Mutating a minibinder against a bacterial protein-tyrosine-phosphatase

The target was a bacterial protein-tyrosine-phosphatase with the sequence: MNYRVLLVCMGNICRSPTAEGVLRYFITINNLGDKVEVDSAGTHGYHVGEAPDSRTQRAASVRGYNLSQLRARKVARQDLDYFDLILAMDKSNLDNLQRMATPEQQKRLGLFMDYAKNFDDDEVPDPYYGLGHGFDLVLDMVEDASRGLIEEIKQKLGRS

The starting minibinder had the sequence: EEETLAFNFIDKNGNPLLMLEIDKEEGEIELDLPAKGKKIKRIKITEENLKKGRELMKKQKPVKVGGVASVKLPITEEEAEKIVKEFTK

Structure prediction before any mutation:
């Protein structure tokens, strides 16, 4: 594995496991499974050991993403050295990561939505407390950002 | 001893009332009040409030993953308010 990506939200049960599952799909269909590693974690430990939120799993499953084997974990300090790129779902998640990172480790941190091409939003909204169709919006945003990110990863690995 | 003690205090319907996390490595306690418009308070760890967090966890069977001990506990709104007062004195 040559390139490692960590996707981070607050609890690691809604946004970041969705992003992990979707990005893993794009890694697979681009034949990058032996070169790229993806994982997800939360800034907080409230849900450690839990599977993704059932609403998140249902919305993802309708689009063919199986998140059922994922389990929530909290970001560890070791992650800040292990992963080449660590992407927060929102600015609050990013702030939490920056507070635990050294200046050198902070160079690996960013916002996931910076890779989106069809959304001007710089954050994936938290669907946990929301009303309506927030889980489908998360998937739309995550799919778009994942497409942009996979193209960036291909360029880093020397593929065109 | 785990580096992080995490409490997800829920209502009778399973909705979060109060989330409390004691992060010994970062030296901070975070209170998140989702039912009150997602208000977040950060408090410096003291000997007294760490002891109180340990007492709350002592009665529980936490899930333990990666240095985190985590519990999900049903409480009333009144109990949530008492916990907030205890940690924000």
């Amino acid at each position: 594995m040559n390139y490692r990506v960590l996707l981070v939200c607050m609890g690691n049960i809604c946004r970041s496991p969705t992003a992990e599952g979707v990005l893993r799909y794009f890694i697979t269909i681009n034949n990058l499974g032996d070169k790229v590693e993806v994982d997800s974690a939360g800034t907080h430990g409230y849900h450690v050991g839990e599977a993704p939120d059932s609403r998140t799993q249902r919305a993802a499953s309708v689009r063919g993403y199986n998140l059922s084997q994922l389990r929530a974990r909290k970001v560890a300090r070791q992650d800040l050295d292990y992963f080449d790129l660590i992407l927060a779902m929102d600015k609050s998640n990013l702030d939490n990561l920056q507070r635990m990172a050294t200046p050198e480790q902070q160079k690996r941190l960013g916002l996931f939505m910076d890779y989106a091409k069809n959304f001007d939003d710089d954050e994936v909204p938290d669907p946990y407390y929301g009303l309506g169709h927030g889980f489908d919006l998360v998937l739309d945003m995550v799919e778009d950002a994942s497409r942009g990110l996979i193209e960036e990863i291909k360029q880093k690995l020397g593929r065109s | 001893e785990e580096e992080t003690l995490a409490f997800n205090f829920i209502d009778k319907n399973g909705n979060p009332l109060l989330m409390l996390e004691i992060d010994k490595e970062e030296g901070e306690i975070e209170l998140d009040l989702p039912a009150k418009g997602k208000k977040i308070k950060r408090i410096k760890i003291t000997e007294e409030n760490l002891k109180k967090g340990r007492e709350l966890m002592k009665k529980q069977k936490p899930v333990k993953v990666g240095g985190v001990a985590s519990v999900k506990l049903p409480i009333t709104e009144e109990e949530a308010e008492k916990i907030v007062k205890e940690f924000t004195k």

All structures and binding effects described here were inferred by computation, not observed in experiments.

The first design introduced E26G, V63K and E78K into the starting binder, the initial template. Think of these mutations as a large downgrade to predicted binding. In a binder loop, E26 had formed a salt bridge with target R77, which glycine only grazed. On strand 5, V63 had packed against target V48, whereas lysine merely brushed that region. Binder T4 also lost its hydrogen bond to target K74. Position 78, on helix 2, made no steady contact either way.

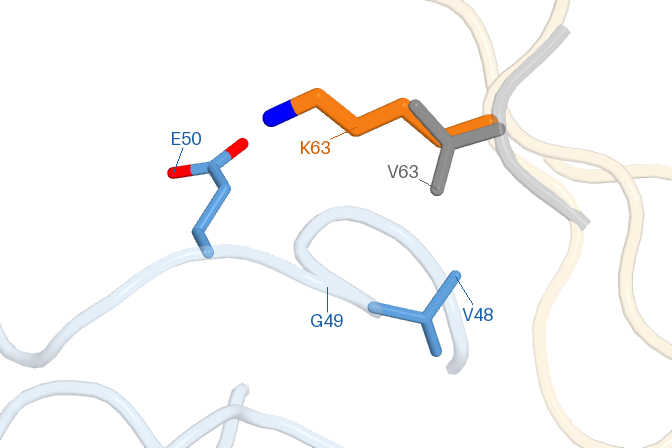
V63K is shown near target V48, G49 and E50, with the old side chain gray, the new one orange and target residues blue. In every panel, a dashed line is a polar contact in that particular model; the text follows the consensus of the predictions, so the two can differ.

With A6K and R42N applied to the template, predicted binding was greatly reduced. A6, on binder strand 1, had nestled against target G45 and Y46, while R42, on strand 4, had lain near the similarly charged target R99. The variant could not be placed reliably on the target. Lysine may have been too long for the alanine's site, although the mutations were not tested separately.

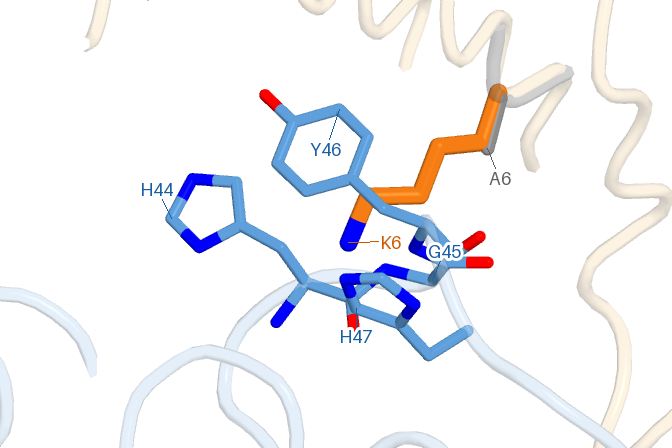
A6K is overlaid on the template's pose beside target H44, G45, Y46 and H47.

Once V63T and V68T were made, the modelled interaction was strengthened. On strand 6, T68 kept the valine's packing against target G45 and V48 but no longer leaned on target K74. Position 63 went from packing against target V48 to skimming V48 and G49. Threonine retains valine's branched shape while adding a hydroxyl, but no new contact explained the gain. This design became the template.

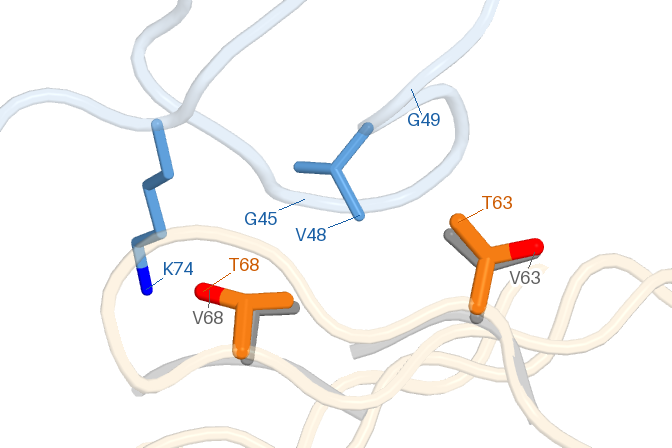
V68T and V63T are shown with target G45, V48, G49 and K74.

The interaction made by the D23L and T68S variant was predicted to lose much strength against the template. D23, on strand 2, had formed a salt bridge with target K74, which uncharged leucine could not replace. Serine at binder position 68, a methyl group smaller than threonine, still met target V48 but no longer packed against G45. Either loss could have contributed.

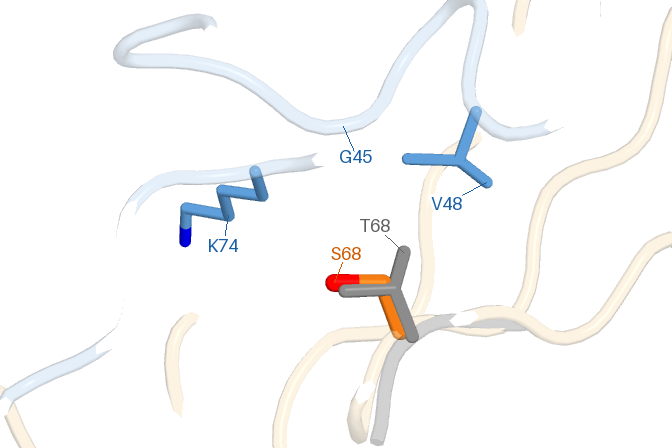
T68S is shown with target G45, V48 and K74.

Next came T4E, E26D and A35I, and computed affinity worsened sharply. On strand 1, E4 rested against target K74 without the threonine's hydrogen bond, and the opposite charges formed no salt bridge. The shorter D26 kept the bridge to target R77 but lost the packing that E26 made with target M100 in this template. Binder loop position 35 had no steady contact before or after.

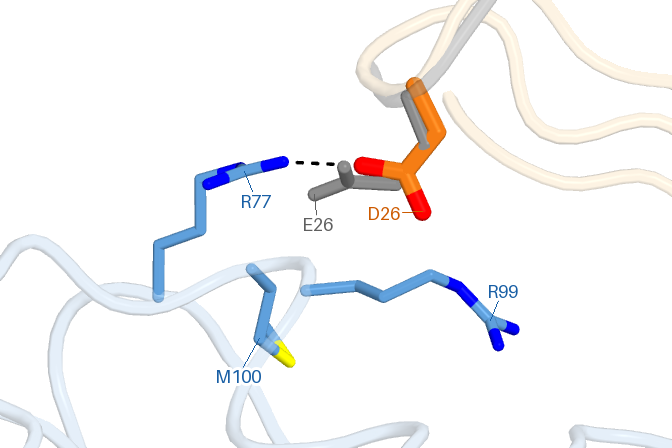
E26D is shown with target R77, R99 and M100.

The design carrying A35E and V65E could be thought of as a large downgrade to expected binding. Position 35 still had no lasting partner, and E65, on strand 5, packed against target V48 as valine had. The contacts alone did not explain the drop, but holding a carboxylate against a hydrophobic side chain may have been costly.

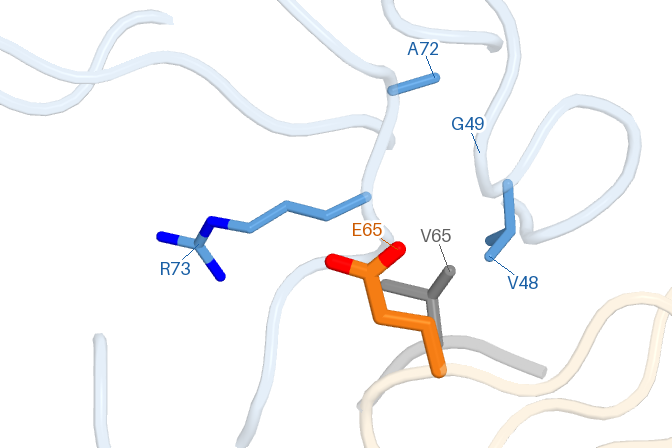
V65E is shown with target V48, G49, A72 and R73.

With T4Y, E21L and E25D applied, modelled binding was severely reduced. E21, on strand 2, had packed against target H44 and Y46, hydrogen-bonded to the G45 backbone and formed a salt bridge with K74. Binder T4 had also bonded to that lysine, and loop residue E25 had paired with target R77. No dependable binding arrangement emerged. Leucine could supply neither polar interaction of E21, making it a plausible but unproven cause.

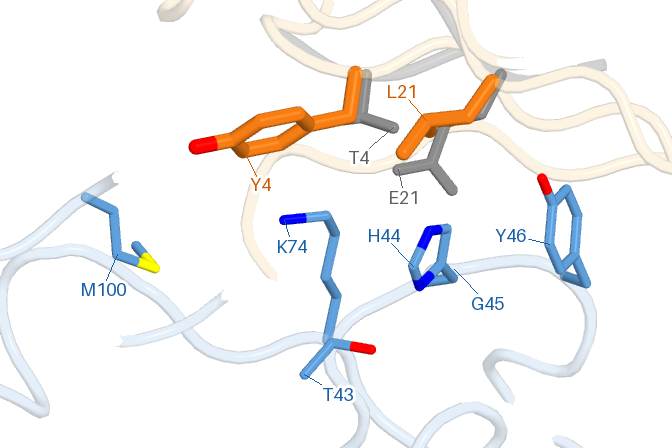
E21L and T4Y are shown with target residues including H44, G45, Y46 and K74.

Once A6G, E25R and E28P were made, the predicted interaction was undermined. Without its methyl group, binder position 6 barely reached target Y46. R25 replaced a salt bridge to target R77 with two neighboring positive charges, and P28 removed the bridge from strand 3 to target R99. Proline also tends to disrupt strands. New packing by binder T4, K38 and S70 did not make up the difference.

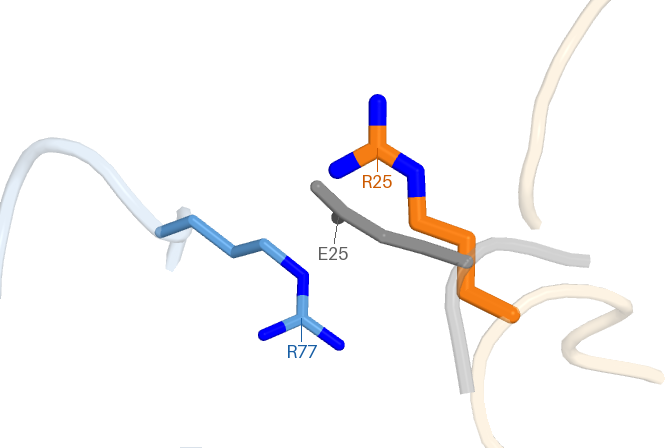
E25R is shown beside target R77.

The interaction made by the M19F and V65E variant lost predicted strength against the template. On strand 2, F19 kept the methionine's contact with target Y46 and also reached H47. Binder E65, however, gave up the valine's packing and only skimmed target V48, A72 and R73. V65E had now appeared in two poorer designs, suggesting that this site preferred a nonpolar residue.

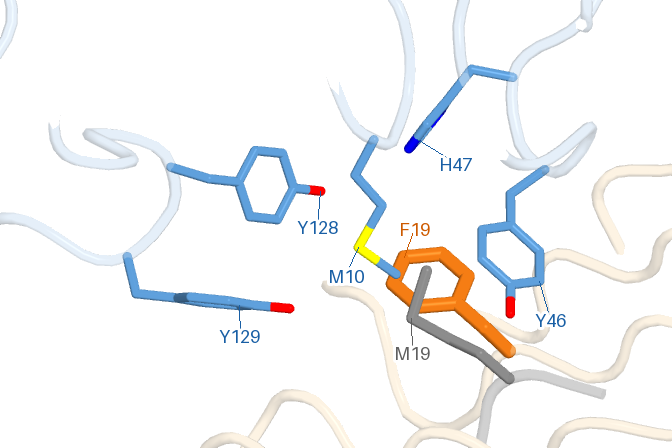
M19F is shown with target M10, Y46, H47, Y128 and Y129.

With M19H and T68V applied, computed binding was reduced by a wide margin. In the template, M19 had rested on target Y46, and T68 on target G45 and V48. The variant's position was too uncertain for new contacts to be read. The more polar histidine may have covered the tyrosine less well than methionine did.

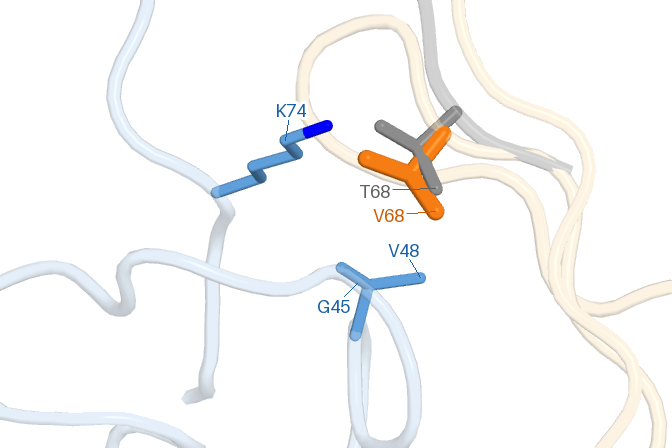
T68V is overlaid on the template's pose near target G45, V48 and K74.

The combination of D32F, G67E and L73Q amounted to an upgrade to predicted binding. On strand 3, D32 had made no steady contact, whereas phenylalanine packed against target M10 and Y129, both suitable partners for a nonpolar ring. Binder positions 67, in a loop, and 73, on strand 6, remained without steady contacts. Elsewhere, binder T4 gained packing against target K74, and binder K72 lost its salt bridge to target E50. F32 offered the simplest explanation, though it was not isolated. All three mutations entered the template.

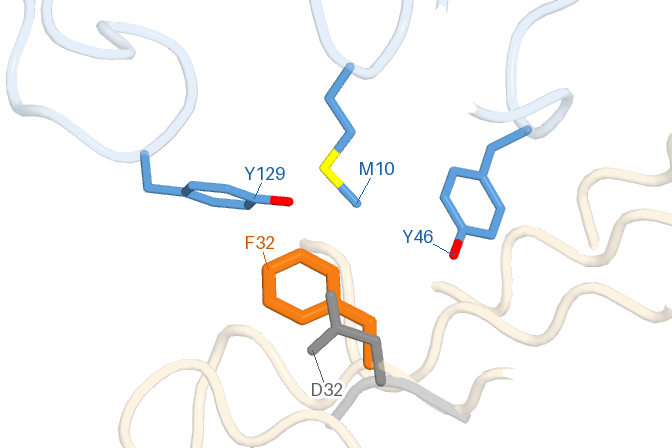
D32F is shown with target M10, Y46 and Y129.

With V65G, S70A and K72S applied, expected binding was reduced. S70, on strand 6, had hydrogen-bonded to the backbone of target G45 and Y46, and alanine lacked the hydroxyl to do so. G65 retained only a glancing contact with target V48, and position 72, also on strand 6, lost its faint contact with target E50. Binder R42 newly packed against target R99, but the looser hold on the target loop probably mattered more.

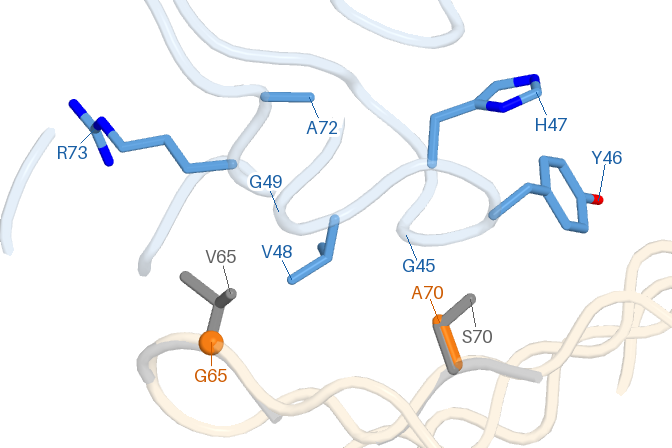
S70A and V65G are shown with target residues including G45, Y46 and V48.

Once A6F, R42D and S70W were made, the modelled interaction was badly undermined. Aspartate at binder position 42 might have complemented target R99, but no reliable complex was obtained to show it. The small A6 and S70 had both sat against target G45 and Y46, so bulky rings there probably prevented a close approach.

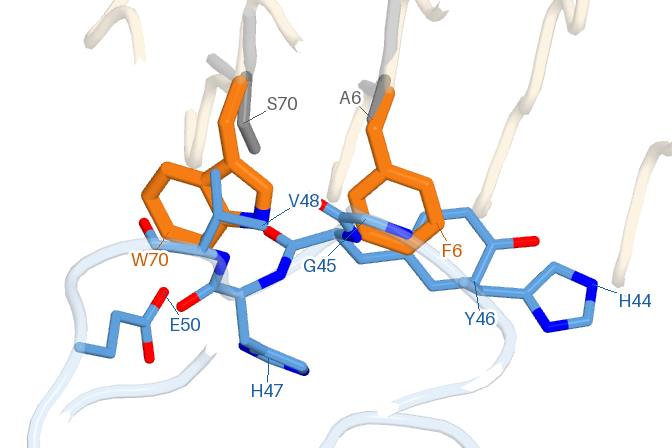
S70W and A6F are overlaid on the template's pose near target H44 through V48 and E50.

The interaction made by the M19F and E26L variant gained predicted strength over the template. F19 packed against target Y46 as methionine had, now pairing two aromatic side chains. L26 exchanged the salt bridge to target R77 for hydrophobic packing against target M100, a replacement that the earlier glycine had not provided. The contributions could not be separated, although the result cast further suspicion on V65E in the earlier M19F design. Both mutations were carried into the template.

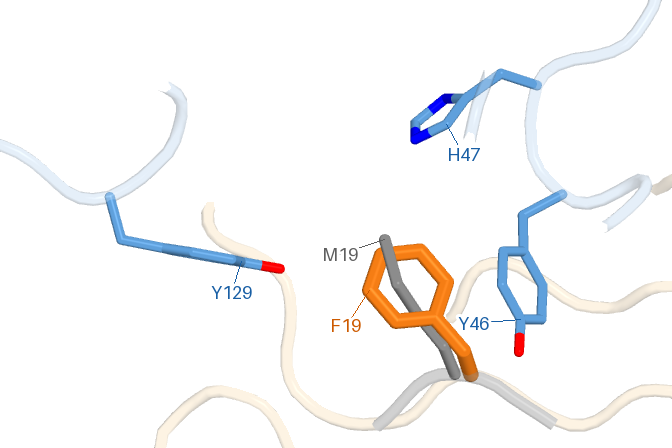
M19F is shown with target Y46, H47 and Y129.

Then came P16L, L20V and F32L, and computed affinity worsened greatly. Binder loop residue P16 had packed against target Y128, F32 had rested on target M10, and L20, on strand 2, had grazed target Y46. The variant found no convincing placement. Losing the rigid proline or the broad aromatic ring may have been responsible.

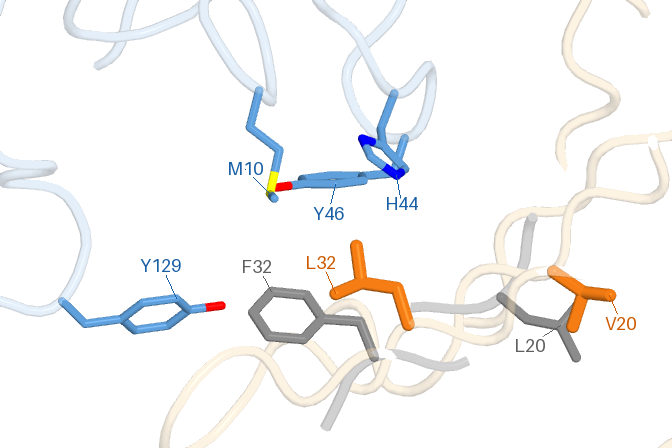
F32L and L20V are shown with target M10, H44, Y46 and Y129.

The design with K64I, T68V and P74V could be regarded as roughly neutral for predicted binding. V68 kept the packing against target G45 and V48 and added K74, while binder positions 64 and 74, on strands 5 and 6, had no steady contacts before or after. Valine thus seemed tolerable at 68, pointing to M19H as the likelier liability in their earlier pairing. The template was retained.

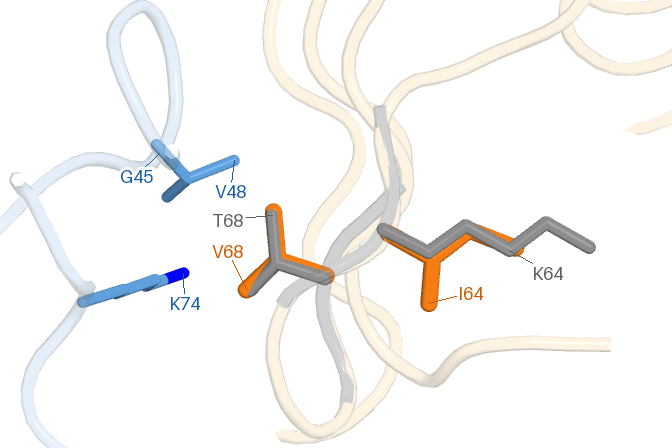
T68V and K64I are shown with target G45, V48 and K74.

The best design overall carried M19F, E26L, D32F, V63T, G67E, V68T and L73Q. Its interface was modelled with confidence, and it was predicted to bind far better than the starting binder. Its sequence was: EEETLAFNFIDKNGNPLLFLEIDKELGEIELFLPAKGKKIKRIKITEENLKKGRELMKKQKPTKVGETASVKQPITEEEAEKIVKEFTK

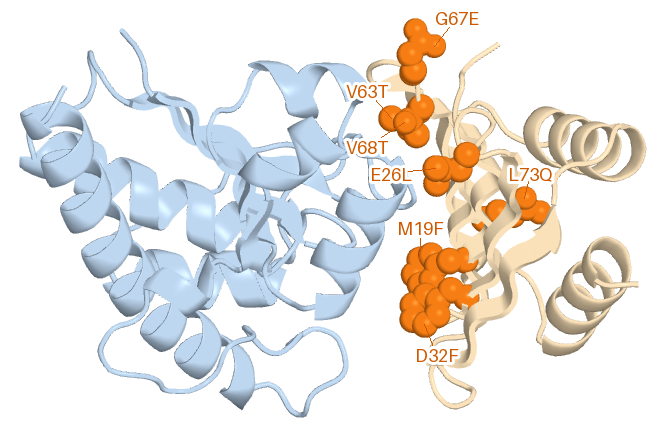
The final complex is shown with the target pale blue, the binder pale orange and the mutated side chains as orange spheres.

Because mutations came in groups, preferences at single positions remained inferences. Along the target loop from H44 to V48, the predictions favored a close fit by the binder: a small alanine at 6, a hydrogen-bonding serine at 70, a nonpolar valine at 65, and threonine or valine at 68. They favored acidic residues at binder positions 21 and 23 facing target K74, at 25 facing R77 and at 28 facing R99, supported by the hydrogen bond from binder T4. They also favored hydrophobic cover for target Y46, M10 and M100, supplied by binder F19, F32 and L26, respectively. The changes to avoid, by the same predictions, were bulky residues at binder positions 6 and 70, charges at 63 and 65 beside target V48, and the removal of a salt bridge with no new packing in its place.